# Nanobody variants against a DUF3168 domain-containing protein

An arginine on a helix of the target, a DUF3168 domain-containing protein, sits among the CDR2 side chains of the starting nanobody, offering both a charged tip and an aliphatic stem. The site extends from this helix onto neighboring loops and strands. All structures and binding effects described here are computed, not measured.

Target sequence: MFDPFNRVFTIVKRKIYPECNNAGTTTDGSPPAFPYAGFRQLDNATTADDLENNENAVNSVIEITTYSNKNLTEAKQIAALASDAMRELGYRRTGPFTPQNAADTNIYRVIYRFNRVIGAGEEL

Starting nanobody: QLQLVESGGGLVQAGGSMRLSCAASGTISNYEMGWHRQAPGKQRELVAKIWDDLTYYDDSVKGRFTISRDNTKNTVYLQMNSLKVEDTAVYYCAATDQYGFGPYYWGQGTQVTVSS

In silico complex, binder last:
Amino acid sequence: MFDPFNRVFTIVKRKIYPECNNAGTTTDGSPPAFPYAGFRQLDNATTADDLENNENAVNSVIEITTYSNKNLTEAKQIAALASDAMRELGYRRTGPFTPQNAADTNIYRVIYRFNRVIGAGEEL
Amino acid sequence: QLQLVESGGGLVQAGGSMRLSCAASGTISNYEMGWHRQAPGKQRELVAKIWDDLTYYDDSVKGRFTISRDNTKNTVYLQMNSLKVEDTAVYYCAATDQYGFGPYYWGQGTQVTVSS
Repeated sequence: MFDPFNRVFTIVKRKIYPECNNAGTTTDGSPPAFPYAGFRQLDNATTADDLENNENAVNSVIEITTYSNKNLTEAKQIAALASDAMRELGYRRTGPFTPQNAADTNIYRVIYRFNRVIGAGEEL
Repeated sequence: QLQLVESGGGLVQAGGSMRLSCAASGTISNYEMGWHRQAPGKQRELVAKIWDDLTYYDDSVKGRFTISRDNTKNTVYLQMNSLKVEDTAVYYCAATDQYGFGPYYWGQGTQVTVSS
């Protein structure tokens, strides 16, 4: 099965630099440094067979959370860069924008989700 | 498990230069590689890191230190120029998977001492 996640991570990590030079795929909820871009694969399920050649497509769903320990504006700036990079990769932004500051912390977050149906043999 | 071994540390006069090397036991092309340092009584701090063709430097070393790597030799370098007494520390090579999977790997450290 084709899995674009690592390629997407690599491309977006390059595109958000130097504004964000920390990126990873950890899901433990604690960024190792700030500012940070966290990547999570939410789905990569195969779709129904295509019309004639039985090659599979995947529905790629990726969540990107940006973190700042300074202010929400920094987290939003990085998220916009990540979103621009994802759009260049053919992804559509979906799901809610969820800016929040956890109680008793100075950690500012922006959460975006993206999806694309990617056919067999397509390139990113 | 990736093993990292630093070399090249020692005593140097202020204003001098020194090159640290970090030899890895395996292929480093899929790792983000870095140099950290820890001065006595202080927390370990990032000095420089390299991933693919991207480099980062702490403000305190910009323009004086250069990180580089040779993937064919599985080696990472830190060229340190215009050394200051404040650069005195144990220097550690570090590696993490470029995607953030798995453990963070550390070398044993090499002492750099800058005398006035």

Residues are numbered sequentially along each chain, not by an antibody scheme. Every mutation is in the binder, and each variant is compared with the reference, the best design up to that point.

## 1. F101->W

Binder F101, in CDR3, rests against target loop residue T25. Replacing it with tryptophan is predicted to destabilize the complex. The variant has no reliable pose, but the larger ring may fit poorly against the loop.

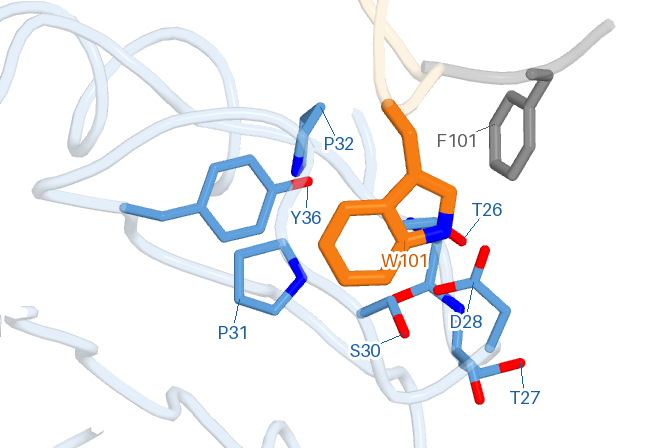
F101->W is overlaid on the reference pose near target T26, T27, P32 and Y36, with the old side chain gray, the new one orange and target residues blue. Throughout, dashed lines are the polar contacts of just the one model drawn; the description keeps to bonds found in a majority of the models.

## 2. D52->Y

In CDR2, D52 forms a salt bridge with target R14. With tyrosine here, predicted affinity is much lower. No dependable contacts emerge, and a bulky, rigid ring may be hard to accommodate beside the arginine.

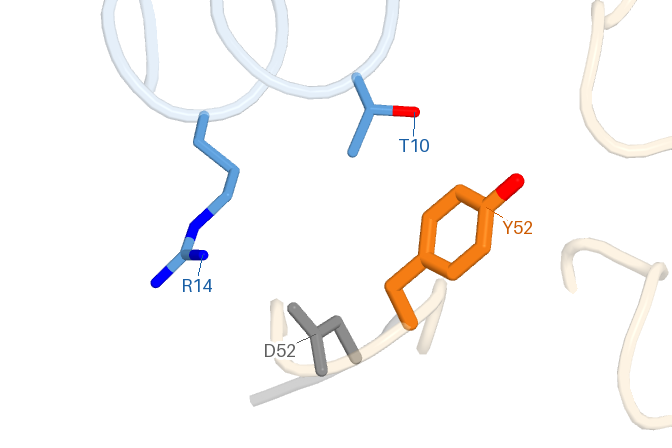
D52->Y is shown with target T10 and R14.

## 3. W51->N

W51 of CDR2 lies against T10, K13 and R14 on the target helix. The asparagine variant is expected to be a far weaker binder. Its placement is uncertain, but a small amide probably cannot cover the threonine methyl and the lysine and arginine stems as an indole does.

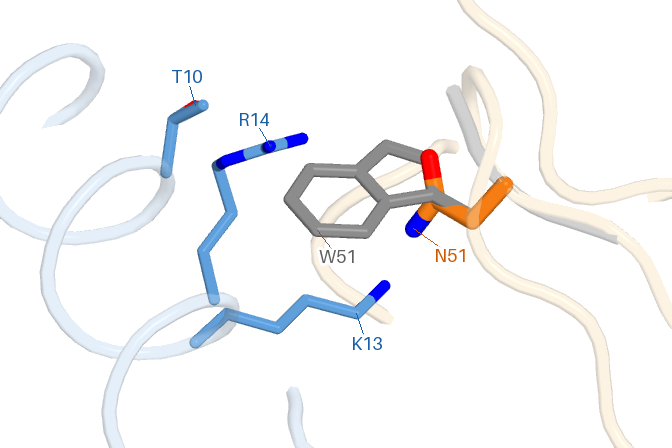
W51->N is laid onto the reference pose beside target T10, K13 and R14.

## 4. W51->Y

Tyrosine puts a different aromatic group where binder W51 meets target T10, K13 and R14. The mutation is predicted to destabilize the complex severely. No trustworthy pose results. Aromatic character alone seems insufficient, suggesting that the breadth or shape of the indole matters.

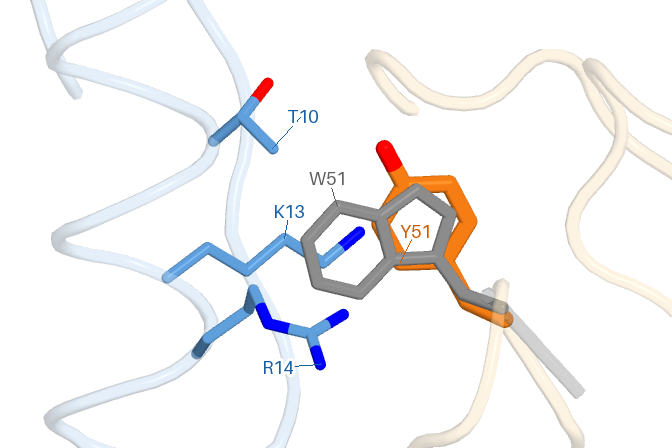
W51->Y appears with target T10, K13 and R14.

## 5. L54->W

Binder L54, also in CDR2, nestles against target R14 and Y17. Predicted affinity is far lower with tryptophan. The model cannot place this variant with confidence; a space that suits leucine may be too tight for a double ring.

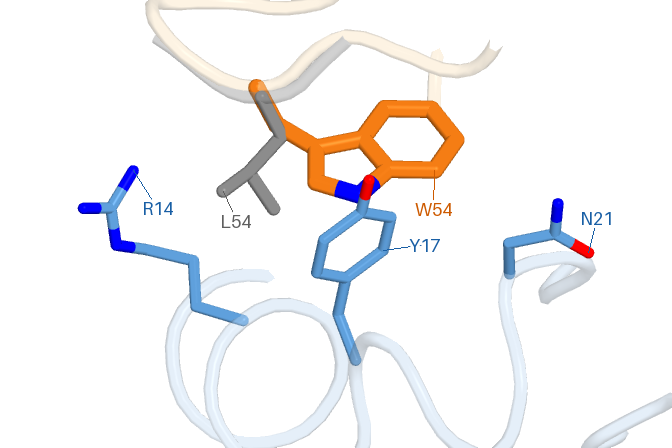
L54->W is superimposed on the reference pose near target R14, Y17 and N21.

## 6. Y99->R

Y99 in CDR3 lies against target N6 and F9, while its backbone hydrogen-bonds with target T25. Arginine here is expected to make a much weaker binder. The new contacts are unresolved. Losing the ring plausibly removes packing that holds the binder backbone in place against T25.

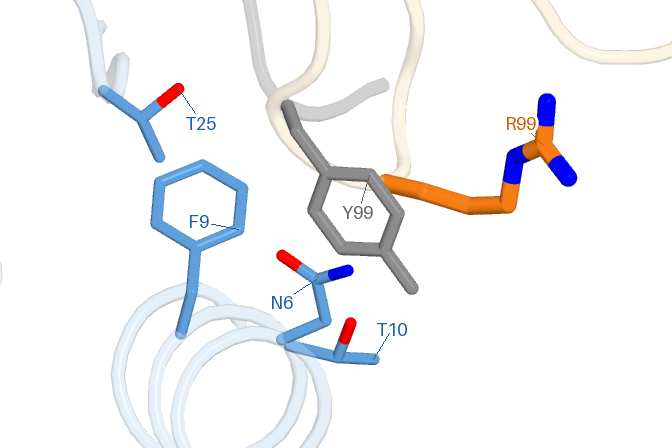
Y99->R is shown among target N6, F9, T10 and T25.

## 7. Y99->Q

Glutamine offers a neutral, polar replacement for the binder ring that contacts target N6 and F9. It is predicted to destabilize the complex greatly, and no reliable pose is found. Since charged and neutral replacements fare alike, lost aromatic packing is the likely common cause.

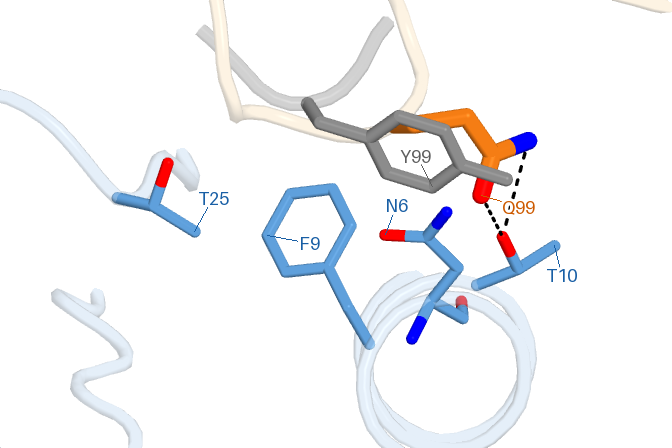
Y99->Q is drawn with target N6, F9, T10 and T25.

## 8. W51->E

This mutation places an acid where binder W51 covers target T10, K13 and R14. Predicted affinity drops sharply, and the binding geometry is unclear. Together with the asparagine and tyrosine variants, this suggests that the patch needs broad nonpolar coverage, for which a complementary charge is no substitute.

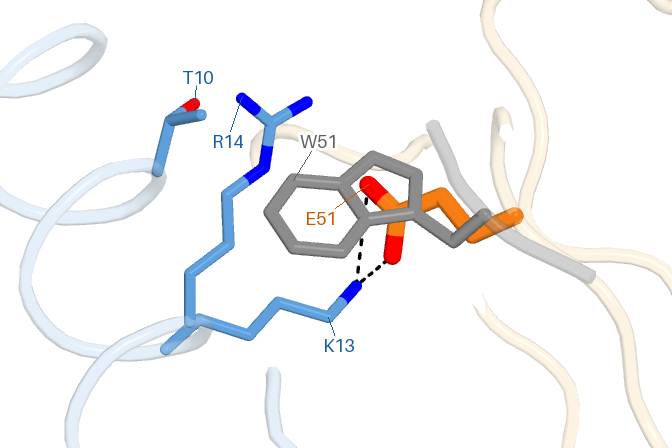
W51->E is shown beside target T10, K13 and R14.

## 9. L54->R

Arginine replaces the binder leucine that touches target R14 and Y17. The variant is expected to bind far more weakly, and it lacks a convincing pose. Repulsion from R14 may contribute, although the tryptophan result suggests that compact shape also matters.

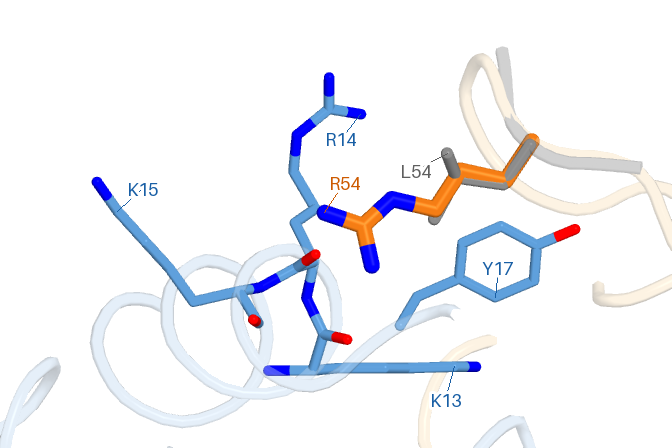
L54->R is overlaid on the reference pose near target K13, R14, K15 and Y17.

## 10. D52->Q

Glutamine removes the charge with which binder D52 pairs with target R14. Predicted affinity is higher, and this variant becomes the reference. Q52 hydrogen-bonds to R14, and binder K49 gains a hydrogen bond to target N21. A salt bridge at position 52 thus appears dispensable, perhaps because binder D53 already supplies one. A slender, flexible amide can apparently engage the arginine where tyrosine cannot.

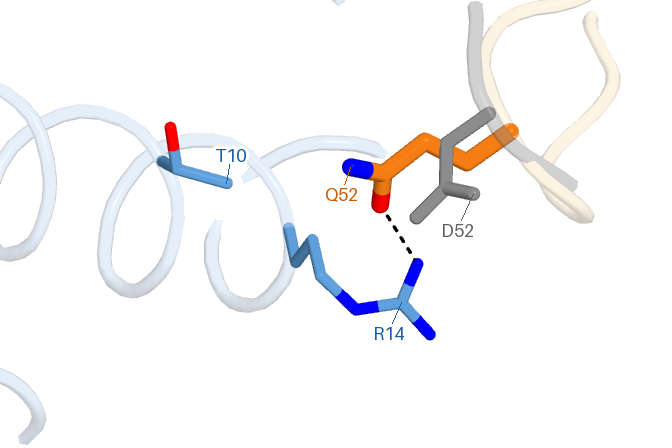
D52->Q appears beside target T10 and R14.

## 11. K49->L

K49 in CDR2 lies against target N21 and hydrogen-bonds to its backbone and side chain, as well as to target N22. Leucine is predicted to destabilize the complex strongly. No pose is dependable, but the likely cause is that a hydrocarbon side chain cannot donate these bonds.

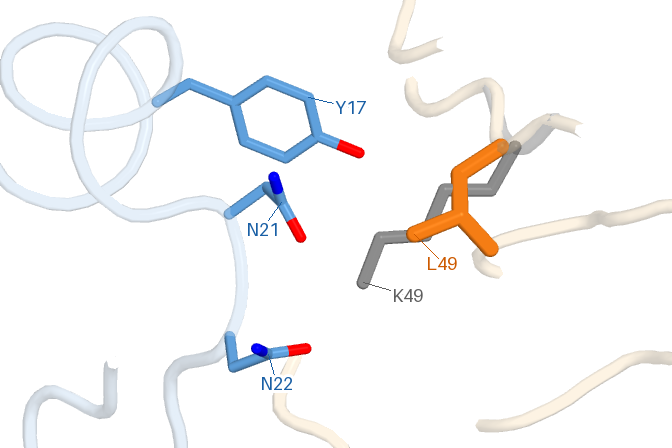
K49->L is laid onto the reference pose near target Y17, N21 and N22.

## 12. K49->D

Aspartate shortens the binder side chain that reaches target N21 and N22 and reverses its charge. A much weaker binder is expected, and its position on the target is uncertain. Aspartate is polar but, like leucine, lacks a side-chain donor, so the asparagines probably need a donor with long reach.

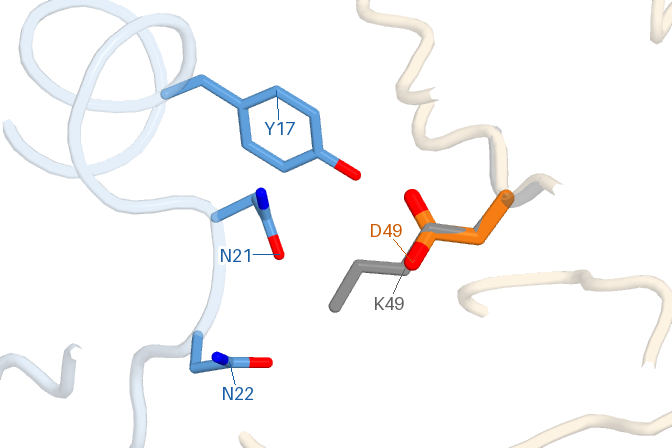
K49->D is superimposed on the reference pose with target Y17, N21 and N22.

## 13. E32->Y

In the reference, E32 of CDR1 makes a salt bridge with target K13 and a hydrogen bond to target Y17. Tyrosine gives far lower predicted affinity. Its contacts cannot be assigned, though the ring may crowd a space suited to a slimmer hydrogen-bond acceptor.

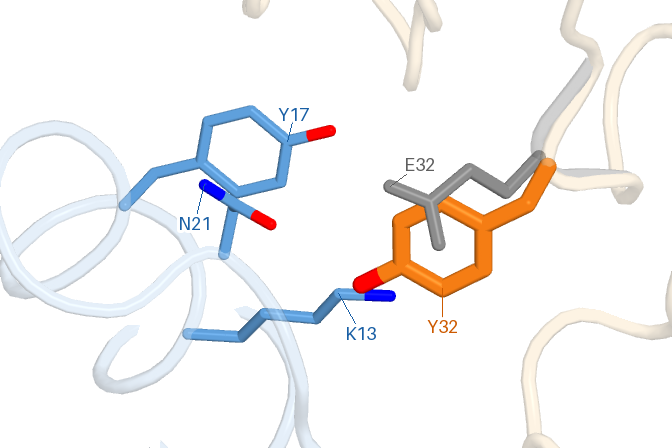
E32->Y is overlaid on the reference pose beside target K13, Y17 and N21.

## 14. T55->F

T55 in CDR2 only grazes target Y17. Phenylalanine at this position is predicted to destabilize the complex. The new ring also makes just marginal contact with Y17, so the contacts do not explain the result.

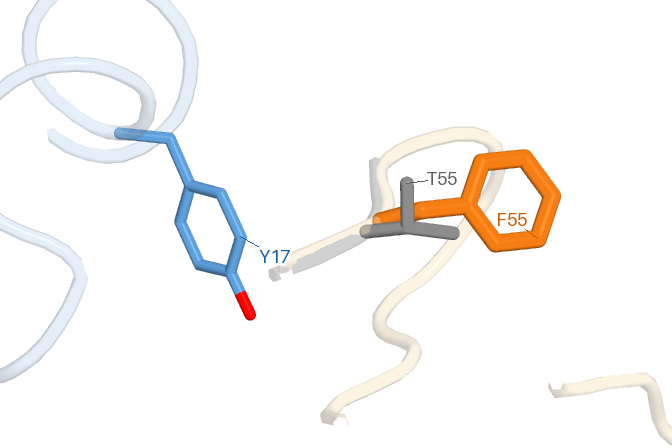
T55->F is shown with target Y17.

## 15. D53->W

Binder D53, in CDR2, forms a salt bridge with target R14. The tryptophan variant is expected to be a far weaker binder, and no credible pose emerges. With position 52 now neutral, the mutation probably leaves R14 without a charge partner, although added bulk could also be responsible.

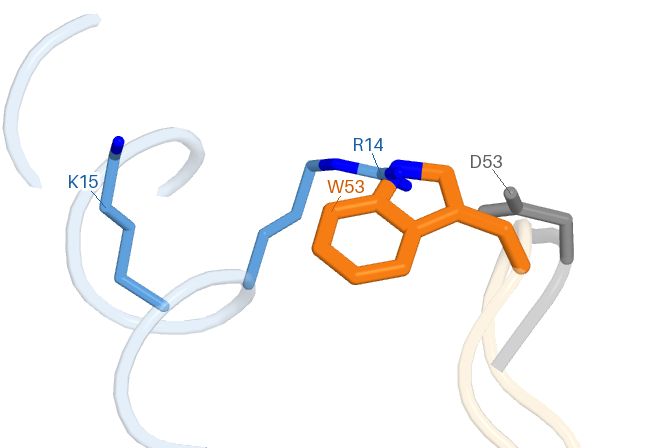
D53->W is laid onto the reference pose near target R14 and K15.

## 16. Y56->R

Y56 in CDR2 rests on target N21. Arginine is predicted to stabilize the complex, and the mutation joins D52->Q in the new reference. R56 lies along target Y17 and N21 and hydrogen-bonds to the backbone of target Y17 and P18. Carbonyls at the end of a helix often lack partners, which may explain why a long, positively charged donor suits this spot. Elsewhere, binder Q52 gains packing against target R14, while binder E32 loses its salt bridge with target K13.

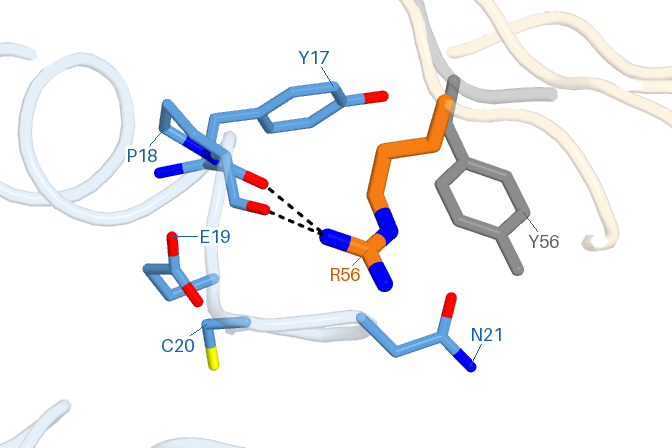
Y56->R is drawn with target Y17, P18, E19, C20 and N21.

## 17. F101->D

In the current reference, binder F101 contacts a broad patch of target strands and loops: N22, A23, G24, T26, T27, P32, Y36 and A37. Predicted affinity is much lower with aspartate, and the pose is unresolved. A small, charged group would probably lose this packing and be costly to bury. Given the tryptophan result, the patch seems to prefer a ring of phenylalanine's size.

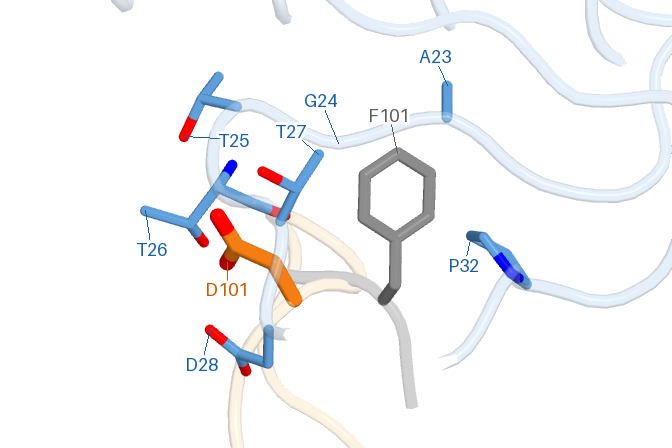
F101->D is overlaid on the reference pose near target A23 through D28 and P32.

## 18. D53->W

This mutation now enters the binder carrying R56, in which D53 still pairs with target R14. It is again predicted to destabilize the complex greatly, with no reliable placement. The agreement between backgrounds suggests a local cause, but does not separate lost charge from excess size.

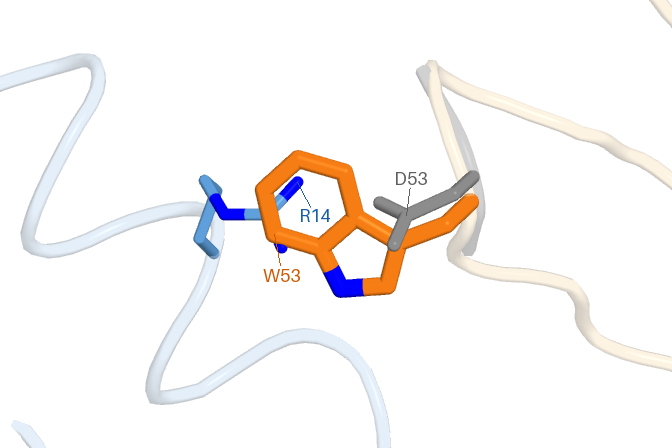
D53->W is superimposed on the reference pose beside target R14.

## 19. E32->W

Binder E32 now leans against target Y17 and hydrogen-bonds to it. With tryptophan, a much weaker binder is expected, and its contacts are uncertain. Because the reference already lacks the salt bridge to target K13, crowding or loss of the Y17 hydrogen bond more plausibly explains both aromatic replacements.

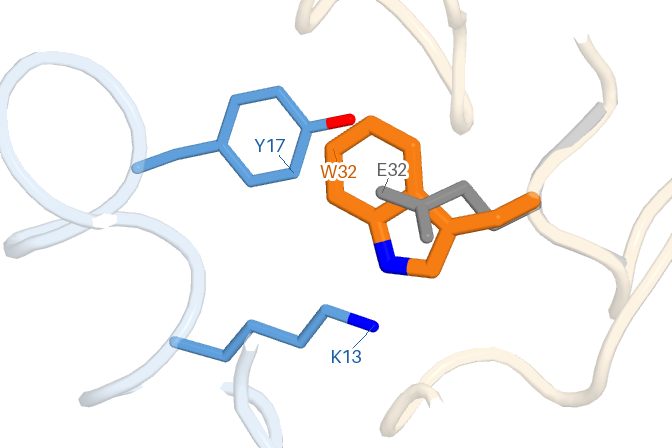
E32->W is laid onto the reference pose near target K13 and Y17.

## Final design

The best design carries D52->Q + Y56->R. Its predicted affinity is far higher than that of the starting nanobody, and its interface is modelled with moderate confidence.

Final sequence: QLQLVESGGGLVQAGGSMRLSCAASGTISNYEMGWHRQAPGKQRELVAKIWQDLTRYDDSVKGRFTISRDNTKNTVYLQMNSLKVEDTAVYYCAATDQYGFGPYYWGQGTQVTVSS

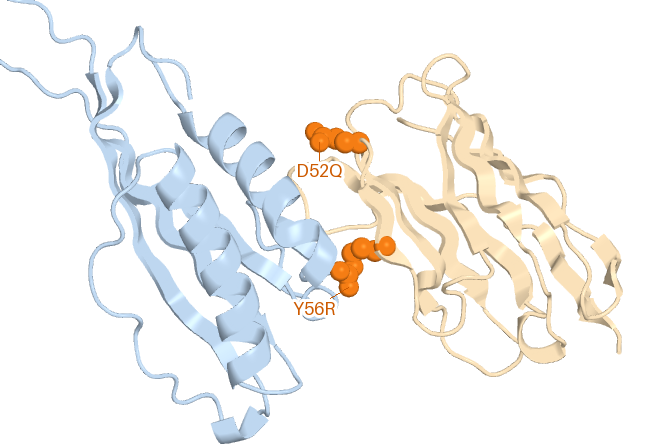
The whole final complex shows the target in pale blue and the binder in pale orange, with binder Q52 and R56 as orange spheres.

## What this target wants from a binder

Along the target helix, the predictions favor nonpolar packing bordered by polar partners. Binder W51 provides a broad ring over target T10, K13, R14 and Y17, with compact L54 alongside. Target R14 is best served by an acid at binder position 53 and a flexible, neutral amide at 52.

Around the end of the helix, they favor long hydrogen-bond donors: binder K49 for target N21 and N22, and binder R56 for the backbone of target Y17 and P18. Binder E32 supplies an acceptor for Y17. In CDR3, the preferred rings are Y99 against target N6 and F9, and F101 against the strand and loop patch.

The predictions argue against larger aromatic side chains at binder positions 32, 52, 53, 54, 55 and 101, and against arginine at 54. They also disfavor removing the donor at 49, shrinking the indole at 51, or exchanging the CDR3 rings for polar or charged side chains.